# Designing a minibinder against ribosomal protein bS20

A helical surface crowded with arginine and lysine poses an awkward chemical problem: its long, charged side chains are flexible and well hydrated, and the nonpolar patches between them are small. The target here, small ribosomal subunit protein bS20 from Myxococcota, presented such a surface to a 63-residue minibinder.

Target sequence: MAARAANSRNEHDETPTRRDSTMANHKQAEKRNRQRLKRRARNLLHLSTMRTYIKRVRRAIEEGDLETAQSTLPQALHAIGKANSKGVIHRRTASRYASRLTVAVNKAAAQA

Starting binder: LDEALKLLDELFKAVKKDGIKIIEILADEGVDDEDTDEVLEYIHSLFMNVNAAYEIVYDLKNQ

In silico complex, binder last:
């Protein structure tokens, strides 16, 4: 690092060797940036979708709206499965979320 | 109000689906990271606002 700073004199820095290495690194960085942005969007939107449907089911249970809880459960399970299949959440996390939500709906149905 | 809830849920799903596609397009076109992130933030805000509207209509149905 210090040697490179000292080599910021003109002749060290120019030219074909720097250009070839800089071109290769720039292309790799651009590819990684494109993949990172795509993953960020998928993670954010798939997670938010999953959390929204889970919240809708849980709210319906809290309000005693069993019909909505039962009709929304398949949408929540689908969103959990989608987040797992897209690699947004781990399989064990998806299984845990699906099981807890299904049990909560079944318990609410048994107590009605 | 059931049709309004259905339409809001359809819109919610569409914003998610098309939002992912839009960001993928921007990334593939080489749009700057900061601009792409800003678009994603606005898309996510729209997503959350559609759900907020859904919640209001749900409350009205269950009065």
């Amino acid at each position: 690092m210090a040697a490179r700073a000292a080599n910021s004199r003109n002749e060290h820095d120019e030219t074909p060797t720097r250009r070839d290495s800089t071109m290769a690194n720039h292309k790799q960085a651009e590819k990684r940036n494109r993949q990172r942005l795509k993953r960020r969007a998928r993670n954010l939107l798939h997670l938010s979708t999953m959390r929204t449907y889970i919240k809708r089911v849980r709210r319906a249970i809290e309000e005693g709206d069993l019909e909505t809880a039962q009709s929304t459960l398949p949408q929540a399970l689908h969103a959990i499965g989608k987040a797992n299949s897209k690699g947004v959440i781990h399989r064990r996390t998806a299984s845990r979320y699906a099981s807890r939500l299904t049990v909560a709906v079944n318990k609410a149905a048994a107590q009605a | 109000l059931d049709e309004a809830l259905k339409l809001l849920d359809e819109l919610f799903k569409a914003v998610k689906k098309d939002g992912i596609k839009i960001i993928e397009i921007l990334a593939d076109e080489g749009v700057d990271d900061e601009d792409t992130d800003e678009v994603l933030e606005y898309i996510h805000s729209l997503f959350m606002n559609v759900n907020a509207a859904y919640e209001i209509v749900y409350d009205l149905k269950n009065q």

The binder laid two helices along the target, with I20, I23, L40 and F47 against the stretch around target A41 and L45. Each mutant was made from the current lead, the best design up to that point, and compared with it. All structures and binding effects were computed, and would need confirming by experiment. Residues belong to the binder unless marked as the target's.

## 1. E24Y

In the model, E24Y appeared to leave the binder far worse at binding the target. On the first helix, E24 had rested against target K38 and formed a salt bridge with target R42. Tyrosine could not supply that charge, a plausible cause of the loss, although the mutant could not be placed reliably enough to check. The starting design remained the current lead.

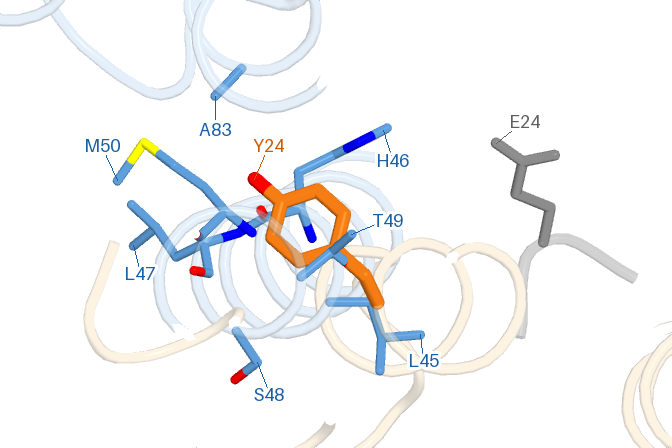
E24Y overlaid on the earlier pose near target L45, H46 and T49, with the old side chain gray, the new one orange and target residues blue. Throughout, dashed lines are the polar contacts of just the one model drawn; some don't hold up in repeat predictions, and the text doesn't count them.

## 2. A27V + F47Q

The A27V + F47Q form was predicted to grip the target more tightly. V27 kept alanine's contacts with target R34 and K38 and also reached target L37. On the second helix, F47 had lain against target L45, S48 and T49, whereas Q47 hydrogen-bonded to the serine and threonine. L40, I43 and H44 now covered target L45, while D33 lost its salt bridge to target R36 and T36 left target L37.

An amide may have suited the hydroxyl-bearing patch better than a phenyl ring, but neither replacement was tested alone. Both were carried forward.

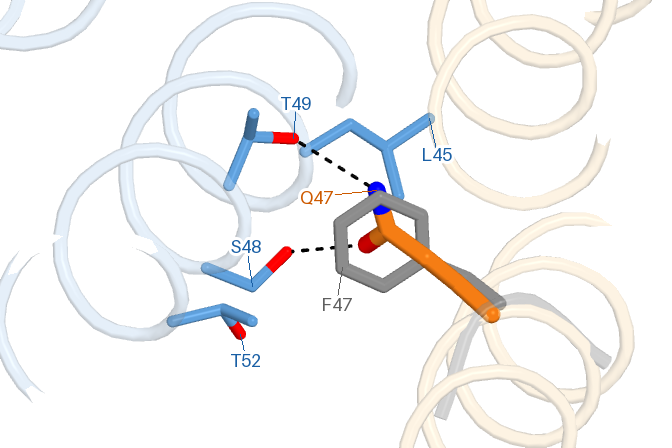
F47Q beside target L45, S48, T49 and T52.

## 3. K16E

The K16E replacement enhanced predicted affinity and joined the current lead. K16 had leaned on target L45 and H46. Glutamate packed against target L45 and T49, hydrogen-bonded to target H46 and T49, and formed a salt bridge with target K82. The benefit may have come as much from removing a positive charge beside a basic surface as from the new bonds.

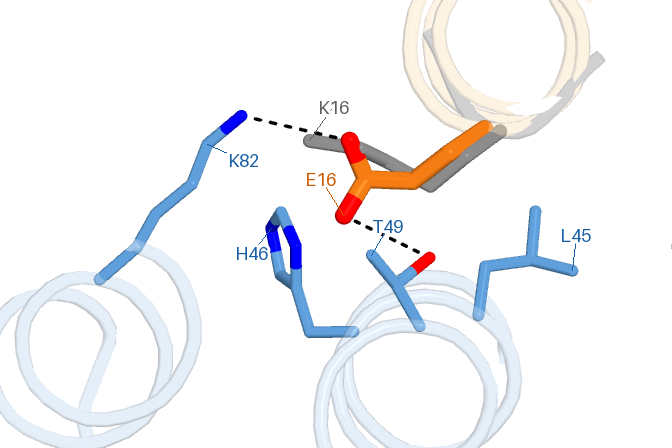
K16E with target L45, H46, T49 and K82.

## 4. F12L + Y54F + E55R

Once F12L + Y54F + E55R was introduced, the design became a far weaker binder in the model and was set aside. F12 had covered target T49, T52 and Y53, Y54 had lain against target R56, and E55 had paired with target R59. No dependable arrangement emerged for the mutant. Repulsion between R55 and target R59 was one possible cause, inseparable from the loss of the ring at 12 and the hydroxyl at 54.

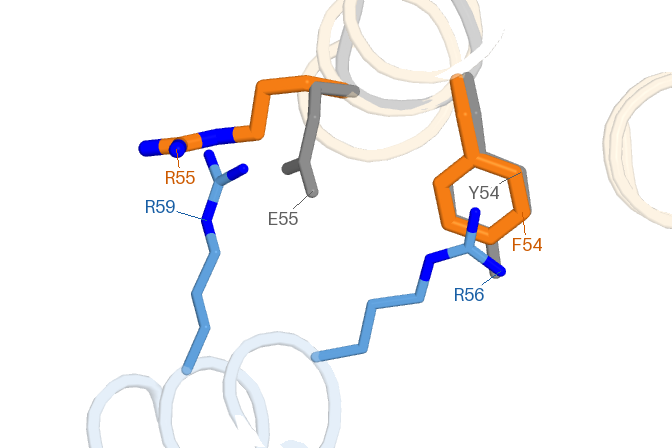
E55R and Y54F overlaid on the earlier pose, with target R56 and R59.

## 5. Y58W

With Y58W installed, the design was computed to be an inferior binder and was not kept. Y58 had contacted target R59 and T68 and hydrogen-bonded to target D65. Tryptophan instead met target R58 as the binder shifted: D9 exchanged target Y53 and R56 for salt bridges to target R51 and K55, and F12 reached target L47. The larger ring may have fitted poorly in the original site.

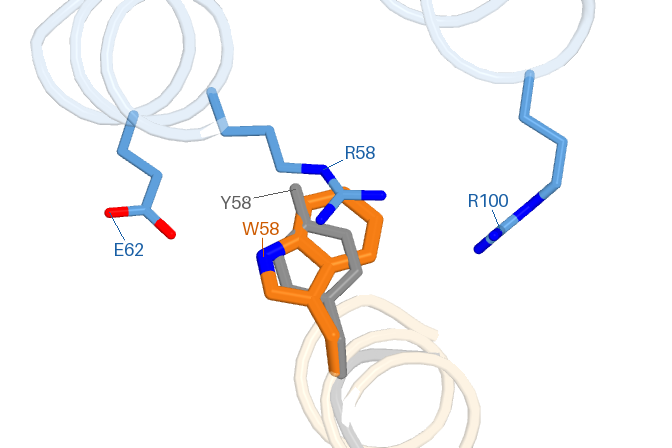
Y58W near target R58, E62 and R100, with the old binder overlaid on the new pose.

## 6. F12L + D33E + H44R

The F12L + D33E + H44R mutant was predicted to bind worse. In a shifted pose, L12 met target R51 instead of the patch around target Y53. E33 kept target L37 but traded a hydrogen bond to target N33 for a salt bridge to target R36. R44 retained target L44, lost target L45 and bonded to the backbone of target K86 and G87. These new polar contacts apparently did not repay the displacement, and the current lead stood.

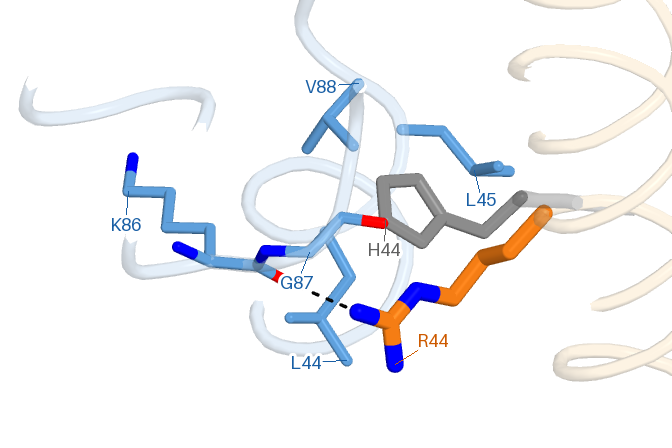
H44R near target L44, L45, K86 and G87, with the old binder overlaid on the new pose.

## 7. L40F + N51Q + E55Q

In the model, L40F + N51Q + E55Q appeared to leave the binder much worse at binding, and it was dropped. L40 had nestled among target R40, A41, L44 and L45. N51 had touched target T52 and hydrogen-bonded to target R56, and E55 had paired with target R59. Crowding at 40, extra length at 51 or lost charge at 55 could each have mattered, but the mutant's placement was too uncertain to tell.

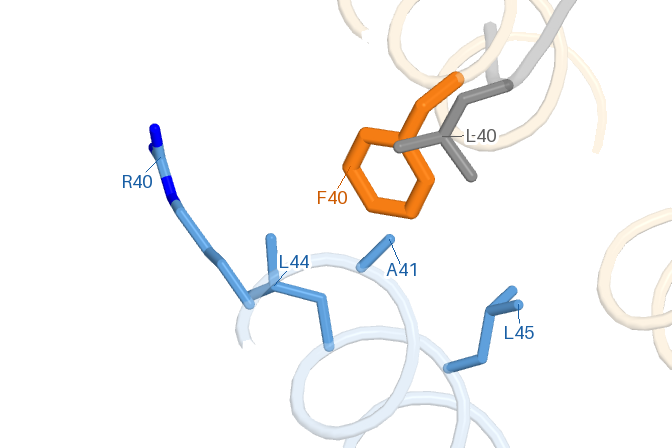
L40F among target R40, A41, L44 and L45.

## 8. D33S + D37E

The D33S + D37E form was predicted to grip far less tightly and was discarded. Near the start of the second helix, S33 only grazed target N33 and L37, both of which aspartate had engaged. Position 37 switched its salt bridge from target R40 to target R36 and leaned on target L37. The whole binder moved, taking distant D9 away from target Y53 and R56. Neither replacement could be blamed individually.

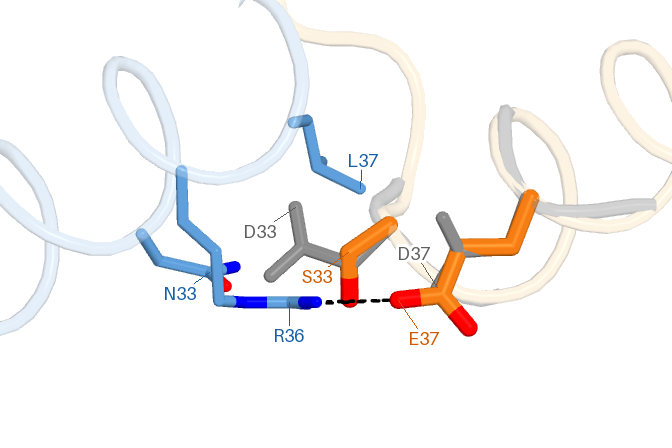
D33S and D37E near target N33, R36 and L37, with the old binder overlaid on the new pose.

## 9. D33S + N51D + Y58K

Together, D33S + N51D + Y58K enhanced computed affinity, and all three entered the current lead. D51 stayed against target T52 and formed salt bridges with target K55 and R56, where asparagine had offered a hydrogen bond to the arginine. K58 gave up target R59 and D65 but packed against and hydrogen-bonded to target T68. S33 touched target L37 without bonding to target N33. A carboxylate beside basic residues was an appealing explanation, though this mutant did not isolate it.

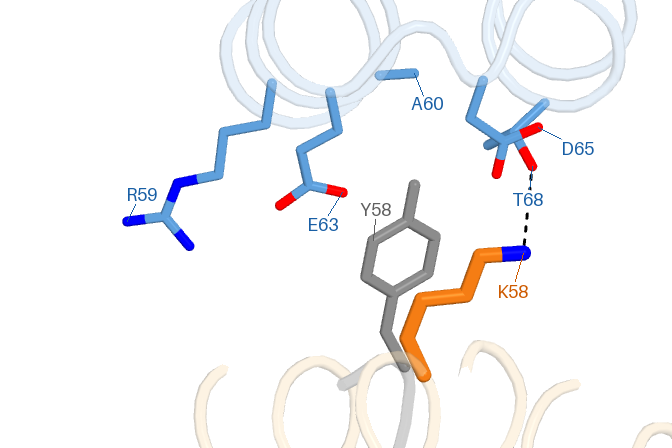
Y58K with target R59, E63, D65 and T68.

## 10. H44Y

Once H44Y was introduced, the design became a far weaker binder by prediction and was not kept. Tyrosine lay against target L44 and L45 just as histidine had, while S33 lost touch with target L37. The larger ring may have been hard to accommodate in the middle of the second helix, but the contacts did not explain so large a drop.

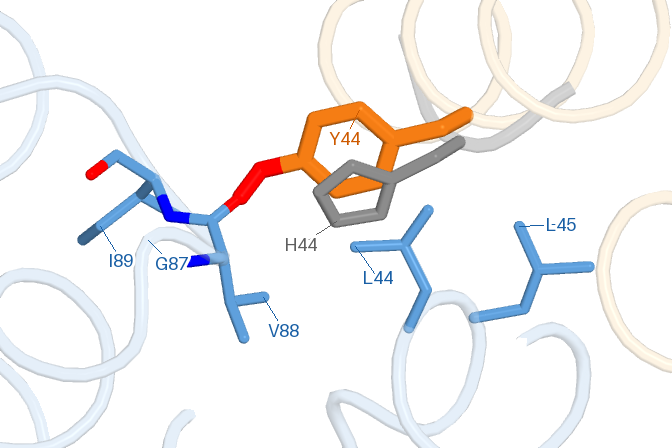
H44Y near target L44, L45, G87 and V88, with the old binder overlaid on the new pose.

## 11. E16A + V27A + Q47F

With E16A + V27A + Q47F installed, the modelled binder was inferior, so the current lead stood. A16 lost glutamate's polar bonds and merely brushed target S48. A27 let go of target L37, though its backbone bonded to target R34. F47 met target L47 in place of the hydrogen bonds to target S48 and T49. L40, I43 and H44 all left target L45, suggesting that this packing had depended on the V27 and Q47 pair with which it first appeared.

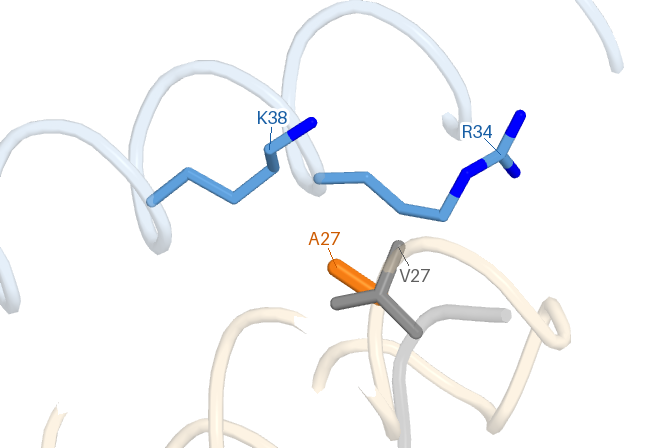
V27A beside target R34 and K38, with the old binder overlaid on the new pose.

## 12. S45N

The S45N mutant was predicted to bind about as well. Neither serine nor asparagine made a lasting contact with the target from this second-helix position, so exchanging one small polar group for another probably left the interface undisturbed. The current lead kept S45.

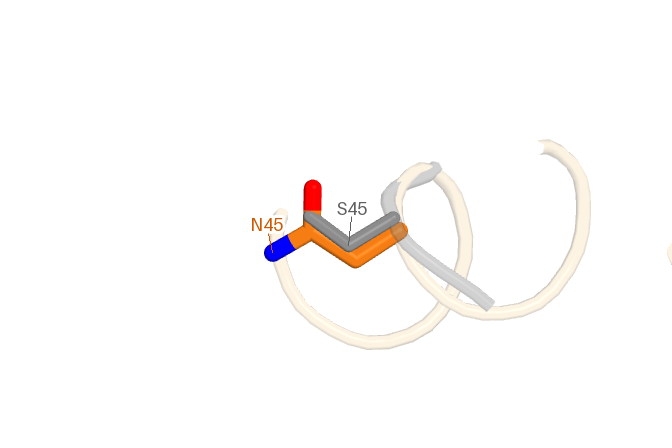
S45N, with no target residue near enough to be drawn.

## 13. D9T + E16D + H44Y

In the model, D9T + E16D + H44Y appeared to leave binding far poorer, and none of the three was kept. D9 had hydrogen-bonded to target Y53 and Q75 and paired with target R56. Threonine removed that charge, while D16 shortened the side chain that had reached target K82. No trustworthy complex was obtained. Since H44Y had been very costly alone, the result said little about the other two.

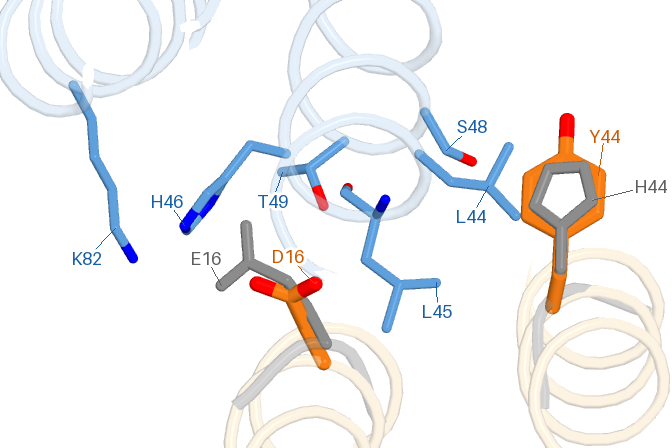
E16D and H44Y overlaid on the earlier pose, with target L44, L45, H46, T49 and K82.

## 14. E16A + D37E

The E16A + D37E form was expected to grip about as tightly and was not adopted. A16 lost the bonds to target H46, T49 and K82. E37 preserved the salt bridge to target R40 and picked up target L37, which S33 released. Either the replacements offset each other, or the earlier gain at 16 had come largely from removing lysine.

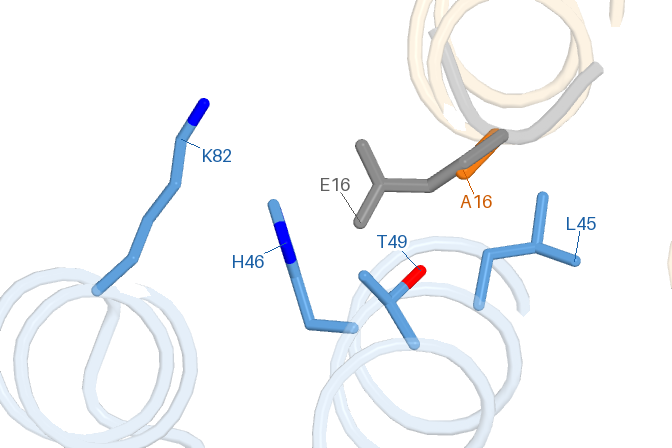
E16A with target L45, H46, T49 and K82.

## 15. E41D + H44Y + V50A

The E41D + H44Y + V50A combination sharply reduced predicted affinity and was dropped. D41 kept the salt bridge to target R40, and position 50 had no stable target contact before or after. Y44 stayed on target L44 but left target L45 for target R40, bonding to its backbone. The binder shifted, pulling D9 off target Y53 and R56. This agreed with the other H44Y mutants, though the accompanying replacements may have contributed.

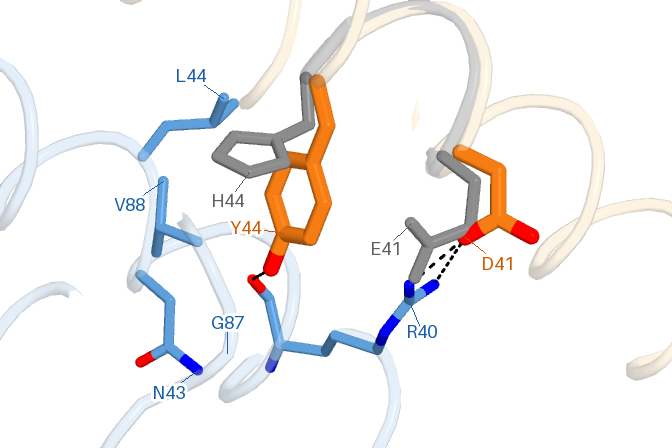
H44Y and E41D near target R40, N43 and L44, with the old binder overlaid on the new pose.

## 16. E16D + D28E

Once E16D + D28E was introduced, computed binding became much weaker, and the current lead stood. D16 held target L45 and H46 but no longer reached target T49 or K82. E28 kept the salt bridge to target K38, although E24 stopped packing against that lysine. Preserving charge was evidently not enough. Because alanine at 16 had been tolerated alongside D37E, the lost bonds alone did not explain the size of the drop.

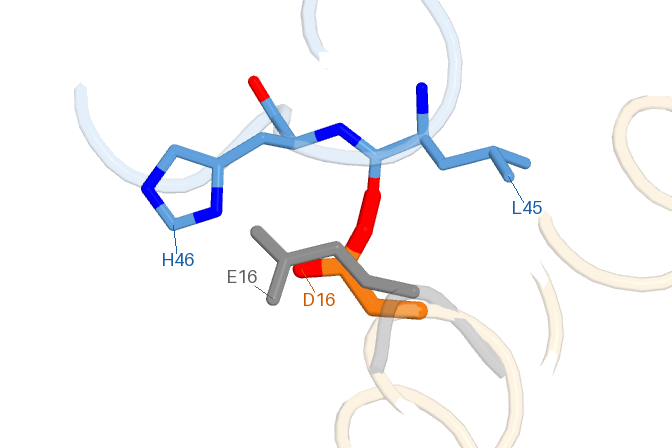
E16D beside target L45 and H46, with the old binder overlaid on the new pose.

## 17. D51S

With D51S installed, the design was predicted to be an inferior binder. Serine lost the salt bridges to target K55 and R56 and scarcely reached target T52; elsewhere, S33 slipped off target L37. This single replacement supported the inference that a negative charge suited position 51, and D51 was retained.

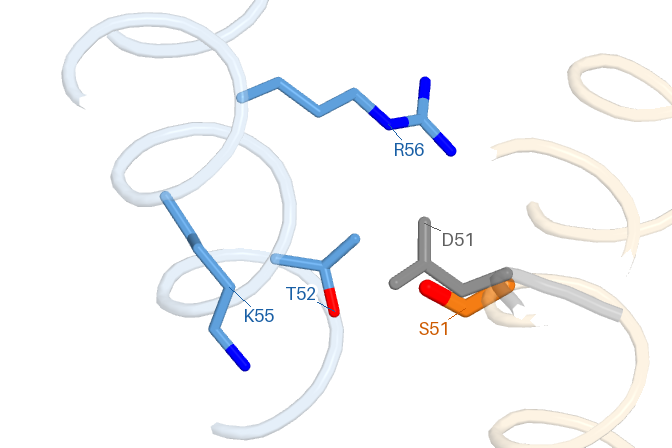
D51S with target T52, K55 and R56.

## 18. D9E + E16Y + Y54D

The D9E + E16Y + Y54D mutant bound far worse in the model and was discarded. It lengthened the acid that had engaged target Y53, R56 and Q75, put a bulky ring where E16 had met target H46 and K82, and removed the ring lying against target R56. With no reliable bound structure, these effects could not be separated.

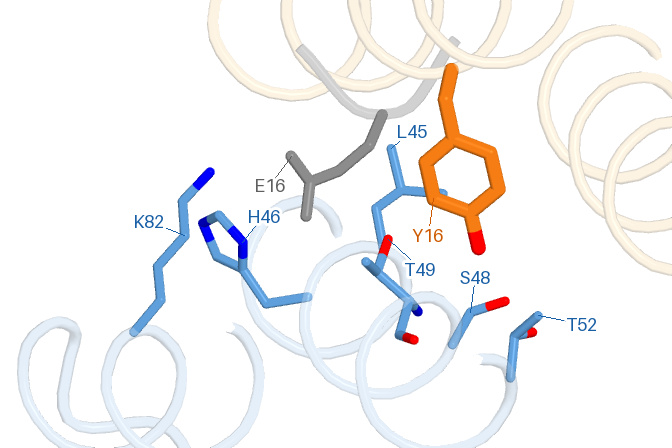
E16Y overlaid on the earlier pose, with target L45, H46, T49 and K82.

## 19. K13V + G19L

In the model, K13V + G19L appeared to leave the binder far worse at binding, and neither replacement was kept. V13 settled against target Y53, which lysine had only skimmed, while L19, like glycine, hardly met target L45. The contacts did not account for the loss; a disturbance within the binder's first helix remained a possibility.

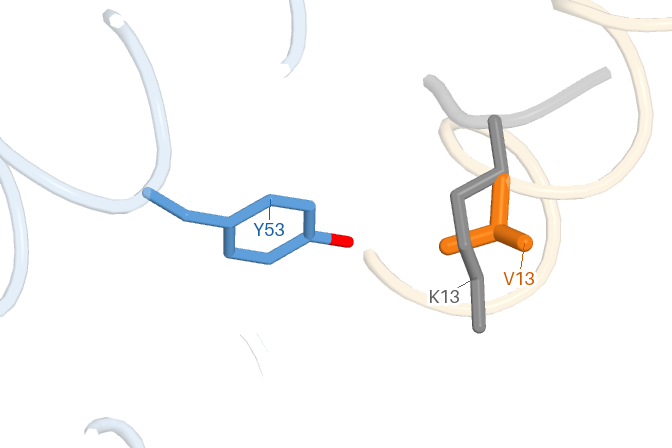
K13V beside target Y53.

## The final design

The best design was mutant 9, carrying K16E + A27V + D33S + F47Q + N51D + Y58K relative to the start. It was predicted to bind far better than the starting design, with a confidently modelled interface.

Final binder: LDEALKLLDELFKAVEKDGIKIIEILVDEGVDSEDTDEVLEYIHSLQMNVDAAYEIVKDLKNQ

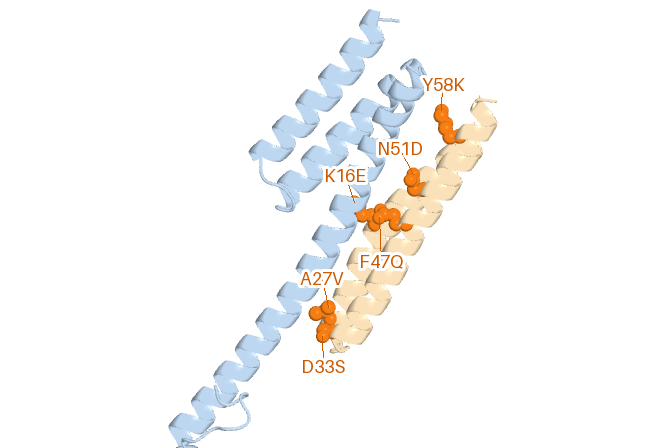
The final complex, with the target pale blue, the binder pale orange and side chains that differ from the start as orange spheres.

## What this target wants from a binder

The predictions favored a nonpolar center flanked by well-placed acids. I20, I23, L40, I43 and H44 covered the region of target A41, L44 and L45, with F12 beside target Y53. Around them, D9, E24, D28, D37, E41, D51 and E55 paired with target arginines and lysines. Single replacements supported glutamate over tyrosine at 24, aspartate over serine at 51, and glutamate over lysine at 16, where avoiding positive charge may have mattered most. A small branched side chain at 27 and an amide at 47, facing target S48 and T49, were favored as a pair.

The predictions disfavored larger aromatic side chains, most clearly tyrosine at 24 or 44 and tryptophan at 58. Every mutant that shifted the binder and drew D9 away from target Y53 and R56 fared worse, despite forming new salt bridges. Even exchanges between aspartate and glutamate could be costly in combination, so the favored designs matched this target in side-chain length as well as charge.